Scientist: The target is RNA polymerase sigma-B factor from Glycomyces, possibly just one domain of it. Sigma factors direct bacterial RNA polymerase to promoters. The binder is a nanobody of 121 residues, and both chains are numbered sequentially as shown.

Target sequence: MLVQHLPVPSTPTRADEFTPLLAQLQGLADGDPRAGLVREEVVIAAVPLLHHIAYRFTGRGLPQDQLLEIAAAALNAAVDRFTQARSGDFLAYAVPRIADELRRRCHTES

Starting binder sequence: QVQLVESGGGLVQAGGSLRLSCAASGFTLDVKYMYWYRQAPGKEREWVAAISSLSDRTRYADSVKGRFTISRDNAKNTVYLQMNSLKPEDTAVYYCNVLVYDDGGGYTSYWGQGTQVTVSA

Backbone model:
Amino acid sequence: MLVQHLPVPSTPTRADEFTPLLAQLQGLADGDPRAGLVREEVVIAAVPLLHHIAYRFTGRGLPQDQLLEIAAAALNAAVDRFTQARSGDFLAYAVPRIADELRRRCHTES
Amino acid sequence: QVQLVESGGGLVQAGGSLRLSCAASGFTLDVKYMYWYRQAPGKEREWVAAISSLSDRTRYADSVKGRFTISRDNAKNTVYLQMNSLKPEDTAVYYCNVLVYDDGGGYTSYWGQGTQVTVSA
């Protein structure tokens, strides 16, 4: 009896898109020039997330392009600090930190 | 002087195709990450597509996946957005954007002035 596999619907950006990239970064020796390339791939994968988070801060005194710049920098900092104990939960770790940095910058920019 | 100039927009019937171009000056695209965004009337600007600096690695918003293709031509210092099977909901001003890493650990964003795409029913 052949079991038909139902199509899986397309999912939005998920934390598991980041897992292989973070593993690549962790596997690179200190000073490996490929680290910058992998970090840029993290940013590209996160663009829908960065856009979504940054737009929640629209109208708080910073233009949208500056909000995106801040969000990308905060993402990069979260990558640096993320621990393996949080595998599969990178977004749960990163999102509050990105939002906190955006909030902080909106309060200090005038 | 970094500049991004979009072109190729216009009026097209639903189901049609357009190719947008973004010509860069003041930097070389082969070392930058390039994005397309769009903004429909009365809506927030939304991301559409991205292309990495080192390869043909691409990302697309779900709403355009399978219909739009981002590409680049480093010899012309230009990034493209091929838009097929256009729908009225694709009507927007389309912007190209580059996000440049700076030495201080941050990013600087550069935007073009946009090109209008109008898709009639």

Scientist: What does the binding site look like?

Colleague: It is mostly helical. The target offers a nonpolar strip, including Leu37, Ile44, Val47 and Pro48, edged by the acidic Glu40 and Glu41. Further along lie Asp65, Leu68, Glu69, Ala72 and Ala73. In the starting model, binder CDR1 and CDR2 cover the first region and CDR3 reaches the second. The structures and the effects of every replacement are computed from modelled interfaces; no experiment has tested them.

Scientist: Two CDR2 positions first. Characterise the effect of L54I/R59M on binding to the target.

Colleague: Predicted binding suffers, so the starting design stays the template. There, binder Leu54 rests against target Leu37, while Arg59 only grazes Ile44 and Ala45. The variant's model is too uncertain to show what Ile54 or Met59 does. Losing arginine's positive charge near an acidic surface may hurt, but the pair can't be separated.

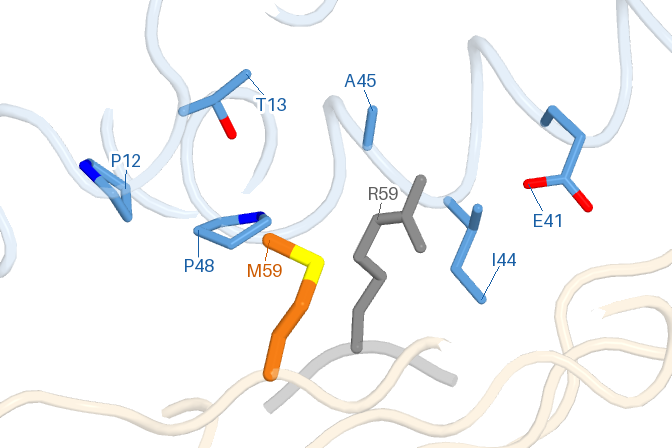
Close-up of R59M, with the old side chain gray, the new one orange, and target residues including Ile44, Ala45 and Pro48 blue. Here and below, any dashes link polar atoms that lie close in one sampled model; the text follows the consensus of the predictions, so the two can differ.

Scientist: Is binding to the target worse or better with K32A/L54S/R57L, which spans CDR1 and CDR2?

Colleague: Worse, by prediction, and the template stands. Lys32 has no steady target contact to lose. Leu54 covers target Leu37, and Arg57 forms a salt bridge with target Glu41. Serine is too small to cover as much as leucine, which may contribute. The new contacts can't be read reliably, and none of the three replacements can be blamed alone.

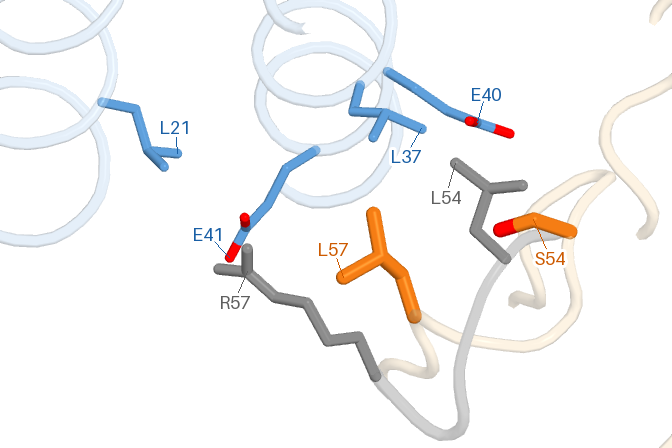
Close-up of R57L and L54S, with target residues Leu21, Leu37, Glu40 and Glu41.

Scientist: Does R59V/Y107N/T108S, one CDR2 and two CDR3 replacements, make this binder stickier to the target?

Colleague: No, it is predicted to be less sticky, and it is set aside. In the template, Tyr107 lies against target Ala72 and Ala73, Thr108 lightly meets Glu69, and Arg59 skims Ile44 and Ala45. Asparagine lacks tyrosine's broad aromatic ring, a plausible part of the loss. The model gives no dependable placement for the new side chains, so the shares stay unknown.

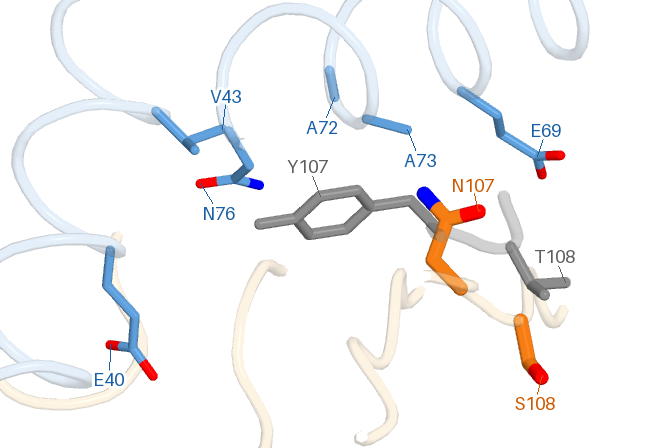
Close-up of Y107N and T108S, with target residues including Glu69, Ala72, Ala73 and Asn76.

Scientist: If R57L in CDR2 were adopted by itself, would it be worth keeping for binding purposes?

Colleague: Not especially; predicted binding barely changes, and the template is retained. Arg57's salt bridge with target Glu41 disappears, leaving Leu57 only light contact with Glu41 and Ile44. Elsewhere, binder Tyr37 gains a hydrogen bond to His51, Trp111 gains one to Asp65, and Arg59 now meets Pro48, though Ser109 loses its contact with Glu69. Those gains may offset the lost charge pair.

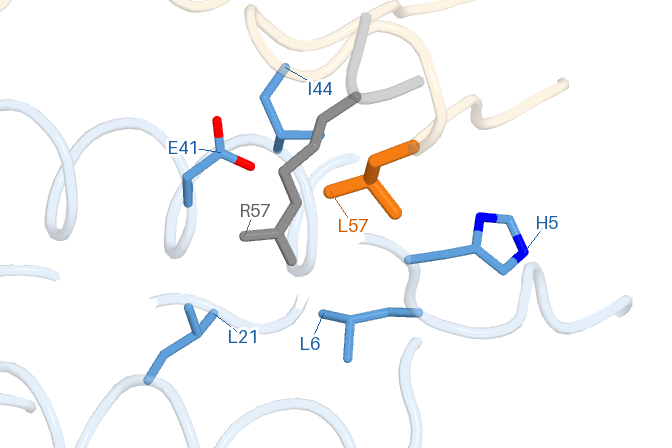
Close-up of R57L, with target residues including Glu41 and Ile44.

Scientist: Characterise the effect of D56S/L99M, in CDR2 and CDR3, on binding to the target.

Colleague: Predicted binding improves, and this variant becomes the template. Position 56 has no steady target contact before or after. Leu99 only grazes Glu69 and Ala72, whereas Met99 sits firmly against Leu68, Glu69 and Ala72. Methionine's longer nonpolar side chain may suit that patch. Arg57 also gains contact with Ile44, and Trp111 a hydrogen bond to Asp65. The two replacements come together, so neither earns the credit alone.

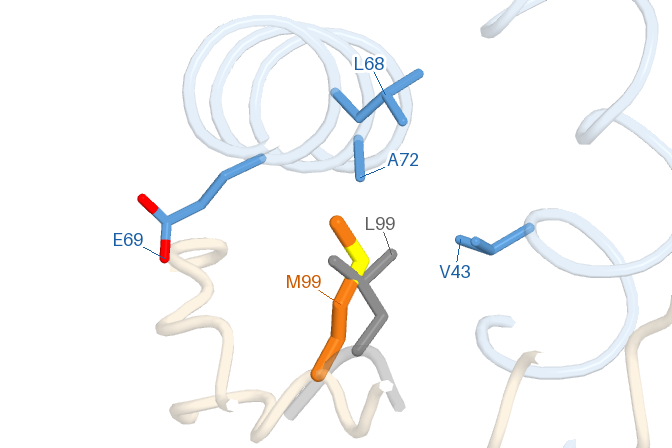
Close-up of L99M, with target residues Val43, Leu68, Glu69 and Ala72.

Scientist: Is binding to the target worse or better with Y107T/T108Y, neighbours in CDR3?

Colleague: Much worse, according to the prediction, so the template is unchanged. Tyr107 now lines target Glu69, Ala72 and Ala73 and hydrogen-bonds to Asn76; Thr108 touches Glu69 only slightly. Moving the aromatic ring one position along probably doesn't recreate that fit. The variant's own contacts are too uncertain to describe, and the two effects can't be split.

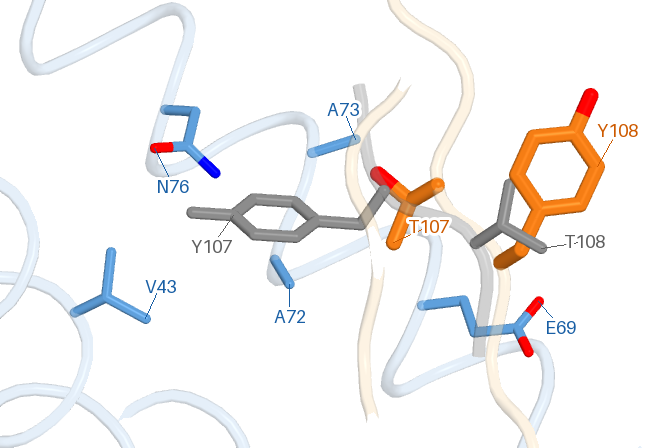
Close-up of Y107T and T108Y, with target residues including Glu69, Ala72, Ala73 and Asn76.

Scientist: Does Y33L in CDR1 make this binder stickier to the target?

Colleague: Yes, stickier by prediction, and it is carried forward. Both side chains meet the same target residues, Glu40, Val43 and Ile44, so the contact list doesn't explain the gain. Leucine's wholly nonpolar side chain may simply suit Val43 and Ile44 better. Since this is a single replacement, the predicted gain belongs to it.

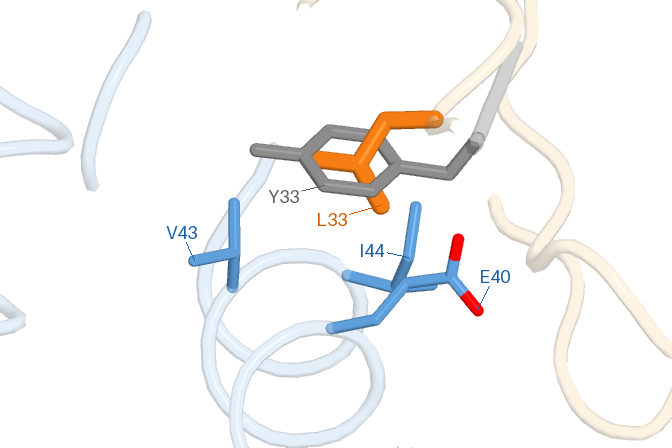
Close-up of Y33L, with target residues Glu40, Val43 and Ile44.

Scientist: If G105Y in CDR3 were adopted, would it be worth keeping for binding purposes?

Colleague: Not especially; predicted binding is about the same, and the template remains. Gly105 lightly meets target Ala73, while Tyr105 finds no steady partner. Added size probably brings little when the side chain isn't engaged.

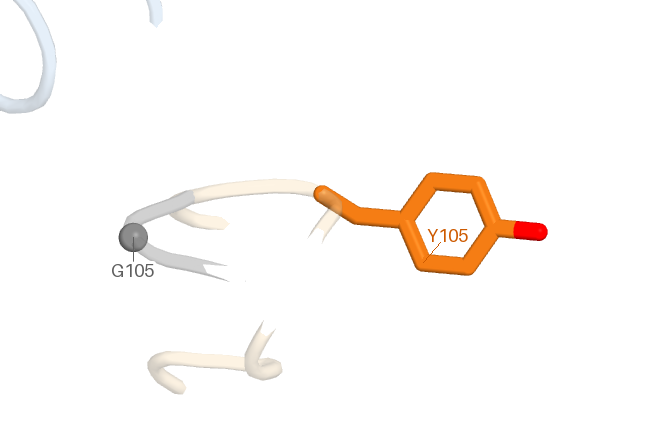
Close-up of G105Y, with the old binder laid onto the new pose; no target residue is close enough to be drawn.

Scientist: Characterise the effect of S56F in CDR2 on binding to the target.

Colleague: Predicted binding is essentially unaltered, so Ser56 stays. In the template it hydrogen-bonds to target Glu41; Phe56, which can't do that through its side chain, has no steady contact. However, neighbouring Ser55 picks up a hydrogen bond to Glu41, which may compensate. Arg57 loses its contact with Ala45.

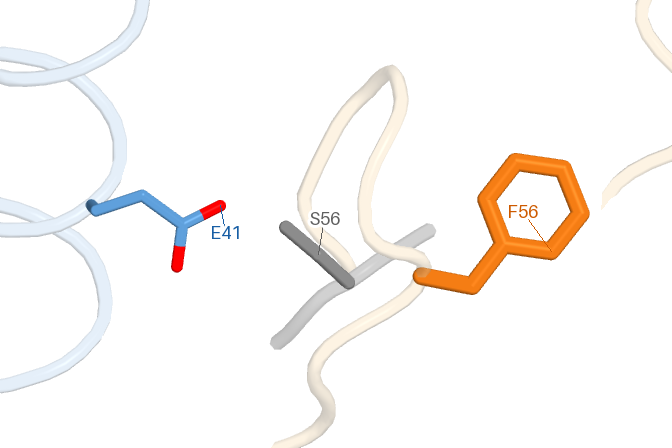
Close-up of S56F, with target residue Glu41.

Scientist: Is binding to the target worse or better with S56T at that same position?

Colleague: Neither; it is predicted to be about unchanged, and the template keeps serine. Threonine also carries a hydroxyl group and keeps the hydrogen bond to target Glu41, which fits the flat result.

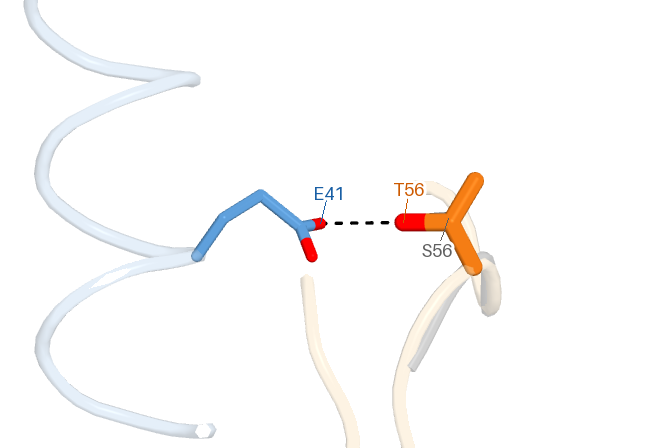
Close-up of S56T, with target residue Glu41.

Scientist: Does L33Y/L54Q, which restores the original tyrosine in CDR1 and changes CDR2, make this binder stickier to the target?

Colleague: No, less sticky by prediction, and it isn't kept. Tyr33 still meets Glu40, Val43 and Ile44 and adds a hydrogen bond to the backbone of Glu40. Gln54, though, has no steady contact where Leu54 covers target Leu37. Ser52 loses a hydrogen bond to Glu41, Arg57 its contact with Ala45, and Arg59 its contact with Pro48. Those losses may outweigh the new bond, but the two replacements remain entangled.

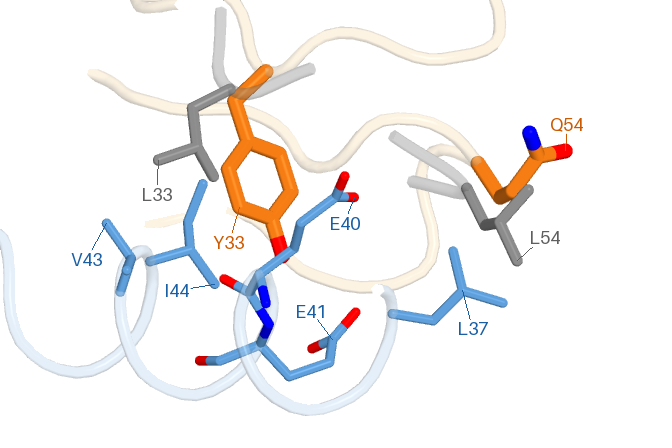
Close-up of L33Y and L54Q, with target residues including Leu37, Glu40, Val43 and Ile44.

Scientist: If V31F/Y35M/Y107Q, two CDR1 replacements and one in CDR3, were adopted, would it be worth keeping for binding purposes?

Colleague: No, predicted binding declines with it, and the template holds. Tyr107's contacts with Ala72, Ala73 and Asn76 become slight with glutamine, and that with Glu69 goes. Met35 has a looser hold on Val47 than Tyr35. Residue 31 shifts from grazing Glu40 to grazing Leu37, and Arg57 loses Ala45. The missing aromatic ring at 107 may matter, though three changes at once leave the cause open.

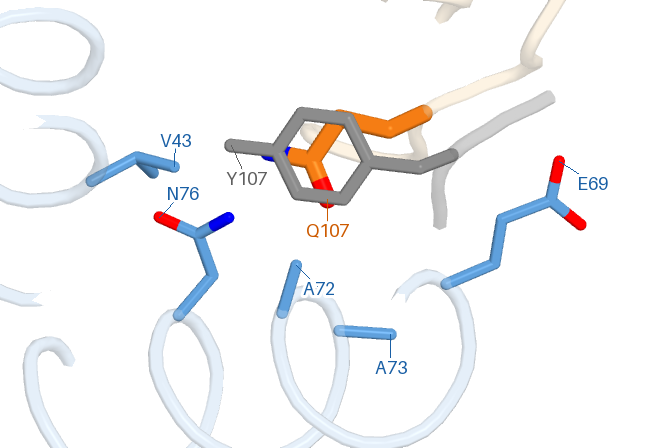
Close-up of Y107Q, with target residues including Glu69, Ala72, Ala73 and Asn76.

Scientist: Characterise the effect of L54T/G106S, in CDR2 and CDR3, on binding to the target.

Colleague: Predicted binding improves, and the pair enters the template. The contacts don't explain why: Thr54 gives up Leu54's contact with target Leu37 for a light touch on Glu41, and residue 106 grazes Ala73 either way. Which replacement helps is unresolved.

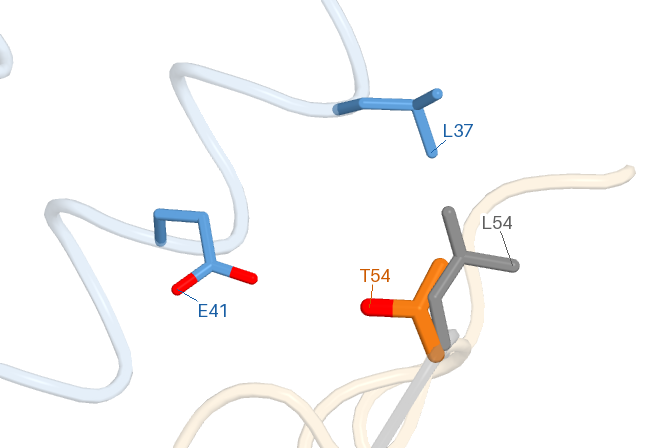
Close-up of L54T, with target residues Leu37 and Glu41.

Scientist: Is binding to the target worse or better with V31N/G105Y, in CDR1 and CDR3?

Colleague: Neither; the prediction is about level, so the template stays put. Asn31 touches Glu40 as lightly as Val31 does. This time Tyr105 lies against target Ala77 and hydrogen-bonds to Asp80, where Gly105 only brushes Ala73. Arg57 trades Ala45 for Glu41. The contacts don't show why the extra engagement brings no predicted gain.

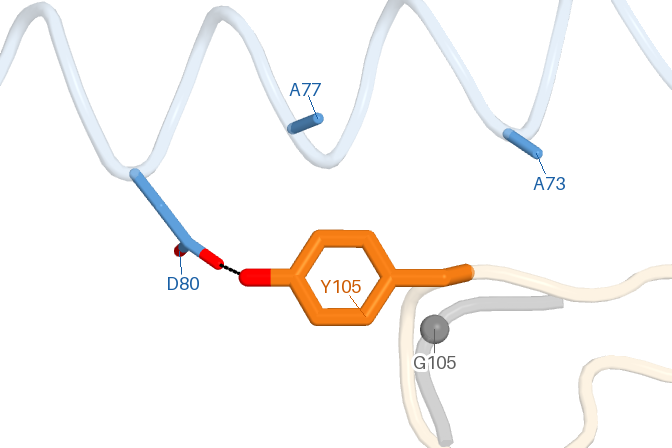
Close-up of G105Y, with target residues Ala73, Ala77 and Asp80.

Scientist: Does R59S/Y107G, in CDR2 and CDR3, make this binder stickier to the target?

Colleague: No, it is predicted to be far less sticky, and it is rejected. Template Arg59 forms a salt bridge with target Glu17 and meets Ile44 and Pro48; Ser59 keeps only Ile44. Tyr107's contacts with Glu69, Ala72, Ala73 and Asn76 shrink to a faint one with Glu69. Tyr35 also loses Val47, and Ala50 and Ser52 lose Ile44, while Arg57 gains Glu41. Losing a charged side chain and an aromatic one together plausibly explains the large drop, without dividing it.

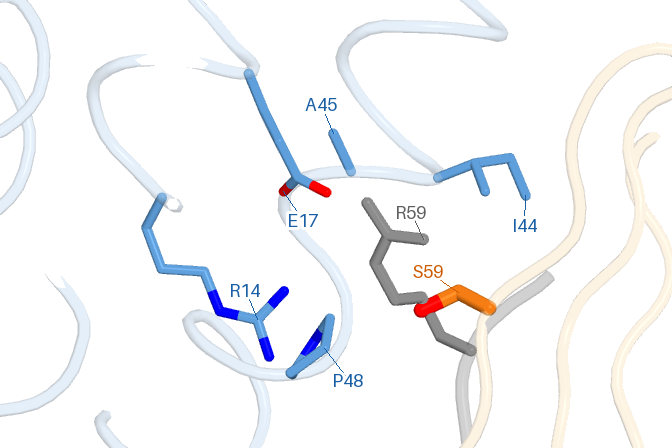
Close-up of R59S, with target residues including Glu17, Ile44, Ala45 and Pro48.

Scientist: If V31S/L33Y, both in CDR1, were adopted, would it be worth keeping for binding purposes?

Colleague: No, predicted binding falls sharply, and Leu33 remains in the template. Ser31 grazes Glu40 just as Val31 does. Tyr33 still meets Glu40, Val43 and Ile44, but the hydrogen bond from residue 33's backbone to Glu40 is gone, and Ser52 loses Ile44. Tyrosine's polar hydroxyl may fit this nonpolar spot less well, yet these modest contact changes hardly account for so large a drop.

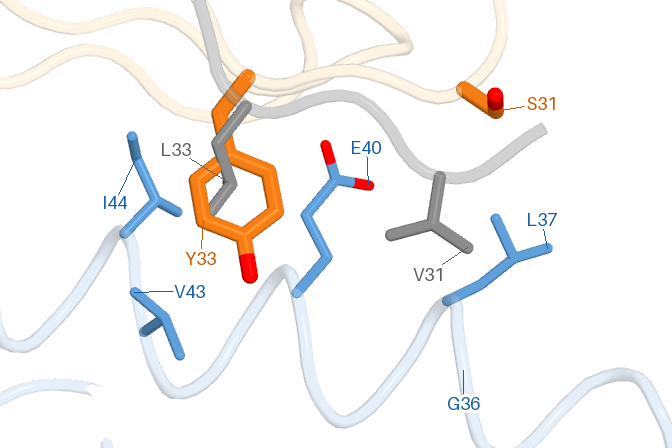
Close-up of L33Y and V31S, with target residues including Glu40, Val43 and Ile44.

Scientist: Characterise the effect of A50V/Y107R, in CDR2 and CDR3, on binding to the target.

Colleague: Predicted binding suffers, and the template is kept. Val50 meets the same Ile44 and Val47 as Ala50. Arg107 contacts Glu69 and hydrogen-bonds to its backbone, but Tyr107's contacts with Ala72, Ala73 and Asn76 vanish. Arg57 exchanges Ala45 for Glu41, Arg59 loses Pro48, and Tyr101 loses Asn76. A charged side chain probably replaces the aromatic ring poorly beside those alanines, although A50V could also contribute.

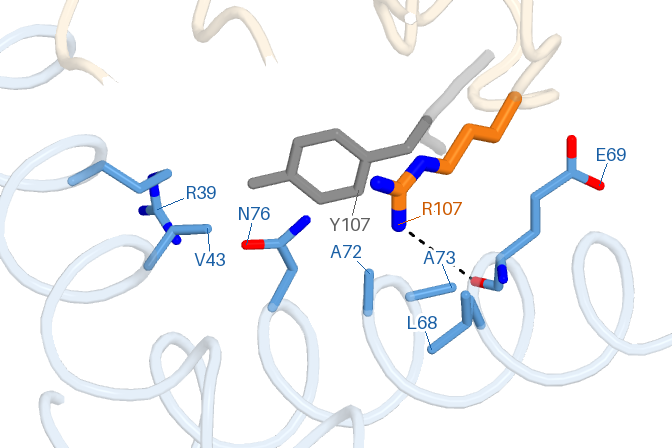
Close-up of Y107R, with target residues including Glu69, Ala72, Ala73 and Asn76.

Scientist: Is binding to the target worse or better with M34G/R57A/G105Y, one replacement in each CDR?

Colleague: Better, by prediction, and it becomes the template. Residue 34 has no steady target contact either way. Arg57's salt bridges with Glu17 and Glu41 go, but Ala57 still rests against Glu41 and Ile44. Arg59 adds contact with Ala45 and a hydrogen bond to its backbone. Tyr105 now hydrogen-bonds to Arg39 and Asp80 and also meets Asn76. Tyr35 loses Val47, and Ala50 and Ser52 lose Ile44. Tyrosine's size and polar hydroxyl may let it bridge that polar patch, but the three replacements share the credit.

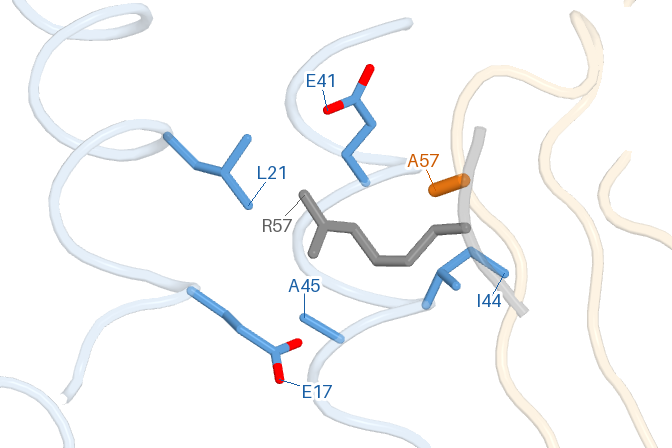
Close-up of R57A, with target residues including Glu17, Glu41, Ile44 and Ala45.

Scientist: Which design is best overall, and how does it compare with the start?

Colleague: This last variant is the best, and it is predicted to bind far better than the starting design. It carries Y33L/M34G/L54T/D56S/R57A/L99M/G105Y/G106S.

Final binder sequence: QVQLVESGGGLVQAGGSLRLSCAASGFTLDVKLGYWYRQAPGKEREWVAAISSTSSATRYADSVKGRFTISRDNAKNTVYLQMNSLKPEDTAVYYCNVMVYDDGYSYTSYWGQGTQVTVSA

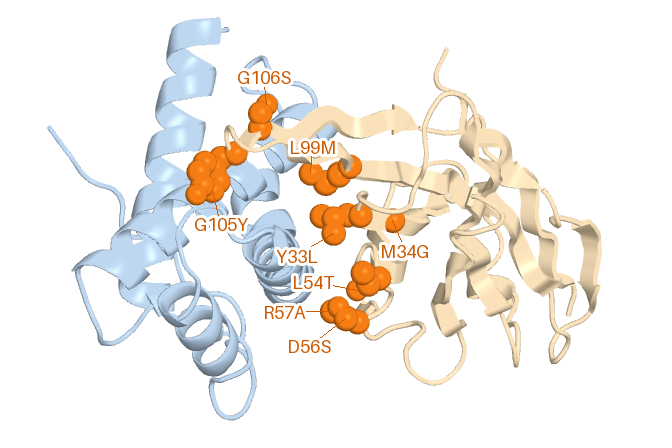
The whole final complex, with the target pale blue, the binder pale orange, and the side chains that differ from the start shown as orange spheres.

Scientist: So what does this target want from a binder?

Colleague: The predictions favor a nonpolar side chain at 33, against Val43 and Ile44. Leucine gains there alone, and both variants that restore tyrosine fall, though each has a companion change. They also favor keeping Tyr107 along Glu69, Ala72, Ala73 and Asn76: asparagine, threonine, glutamine, glycine and arginine all accompany losses, though never alone.

Arg59 looks worth keeping for Glu17 and the neighbouring Ile44, Ala45 and Pro48. Methionine, valine and serine there all appear in weaker variants, again with other changes. Arg57 seems dispensable: leucine alone is neutral, and alanine belongs to a winning trio. At 56, serine, threonine and phenylalanine are predicted to perform alike.

Tyr105 is conditional. It is neutral alone and beside V31N, but part of a gain with M34G/R57A, where it reaches Arg39 and Asp80. Met99 and Thr54 also arrive in favorable pairs, so their own value is unproven. In the final model, framework Trp47 covers Val47, Pro48 and His51, Trp111 bonds to Asp65, and Ser53 and Ser109 bond to Glu40 and Glu69; none of these four is tested by replacement.

The main things to avoid, then, are giving up the aromatic ring at 107, the positive charge at 59, or the nonpolar side chain at 33.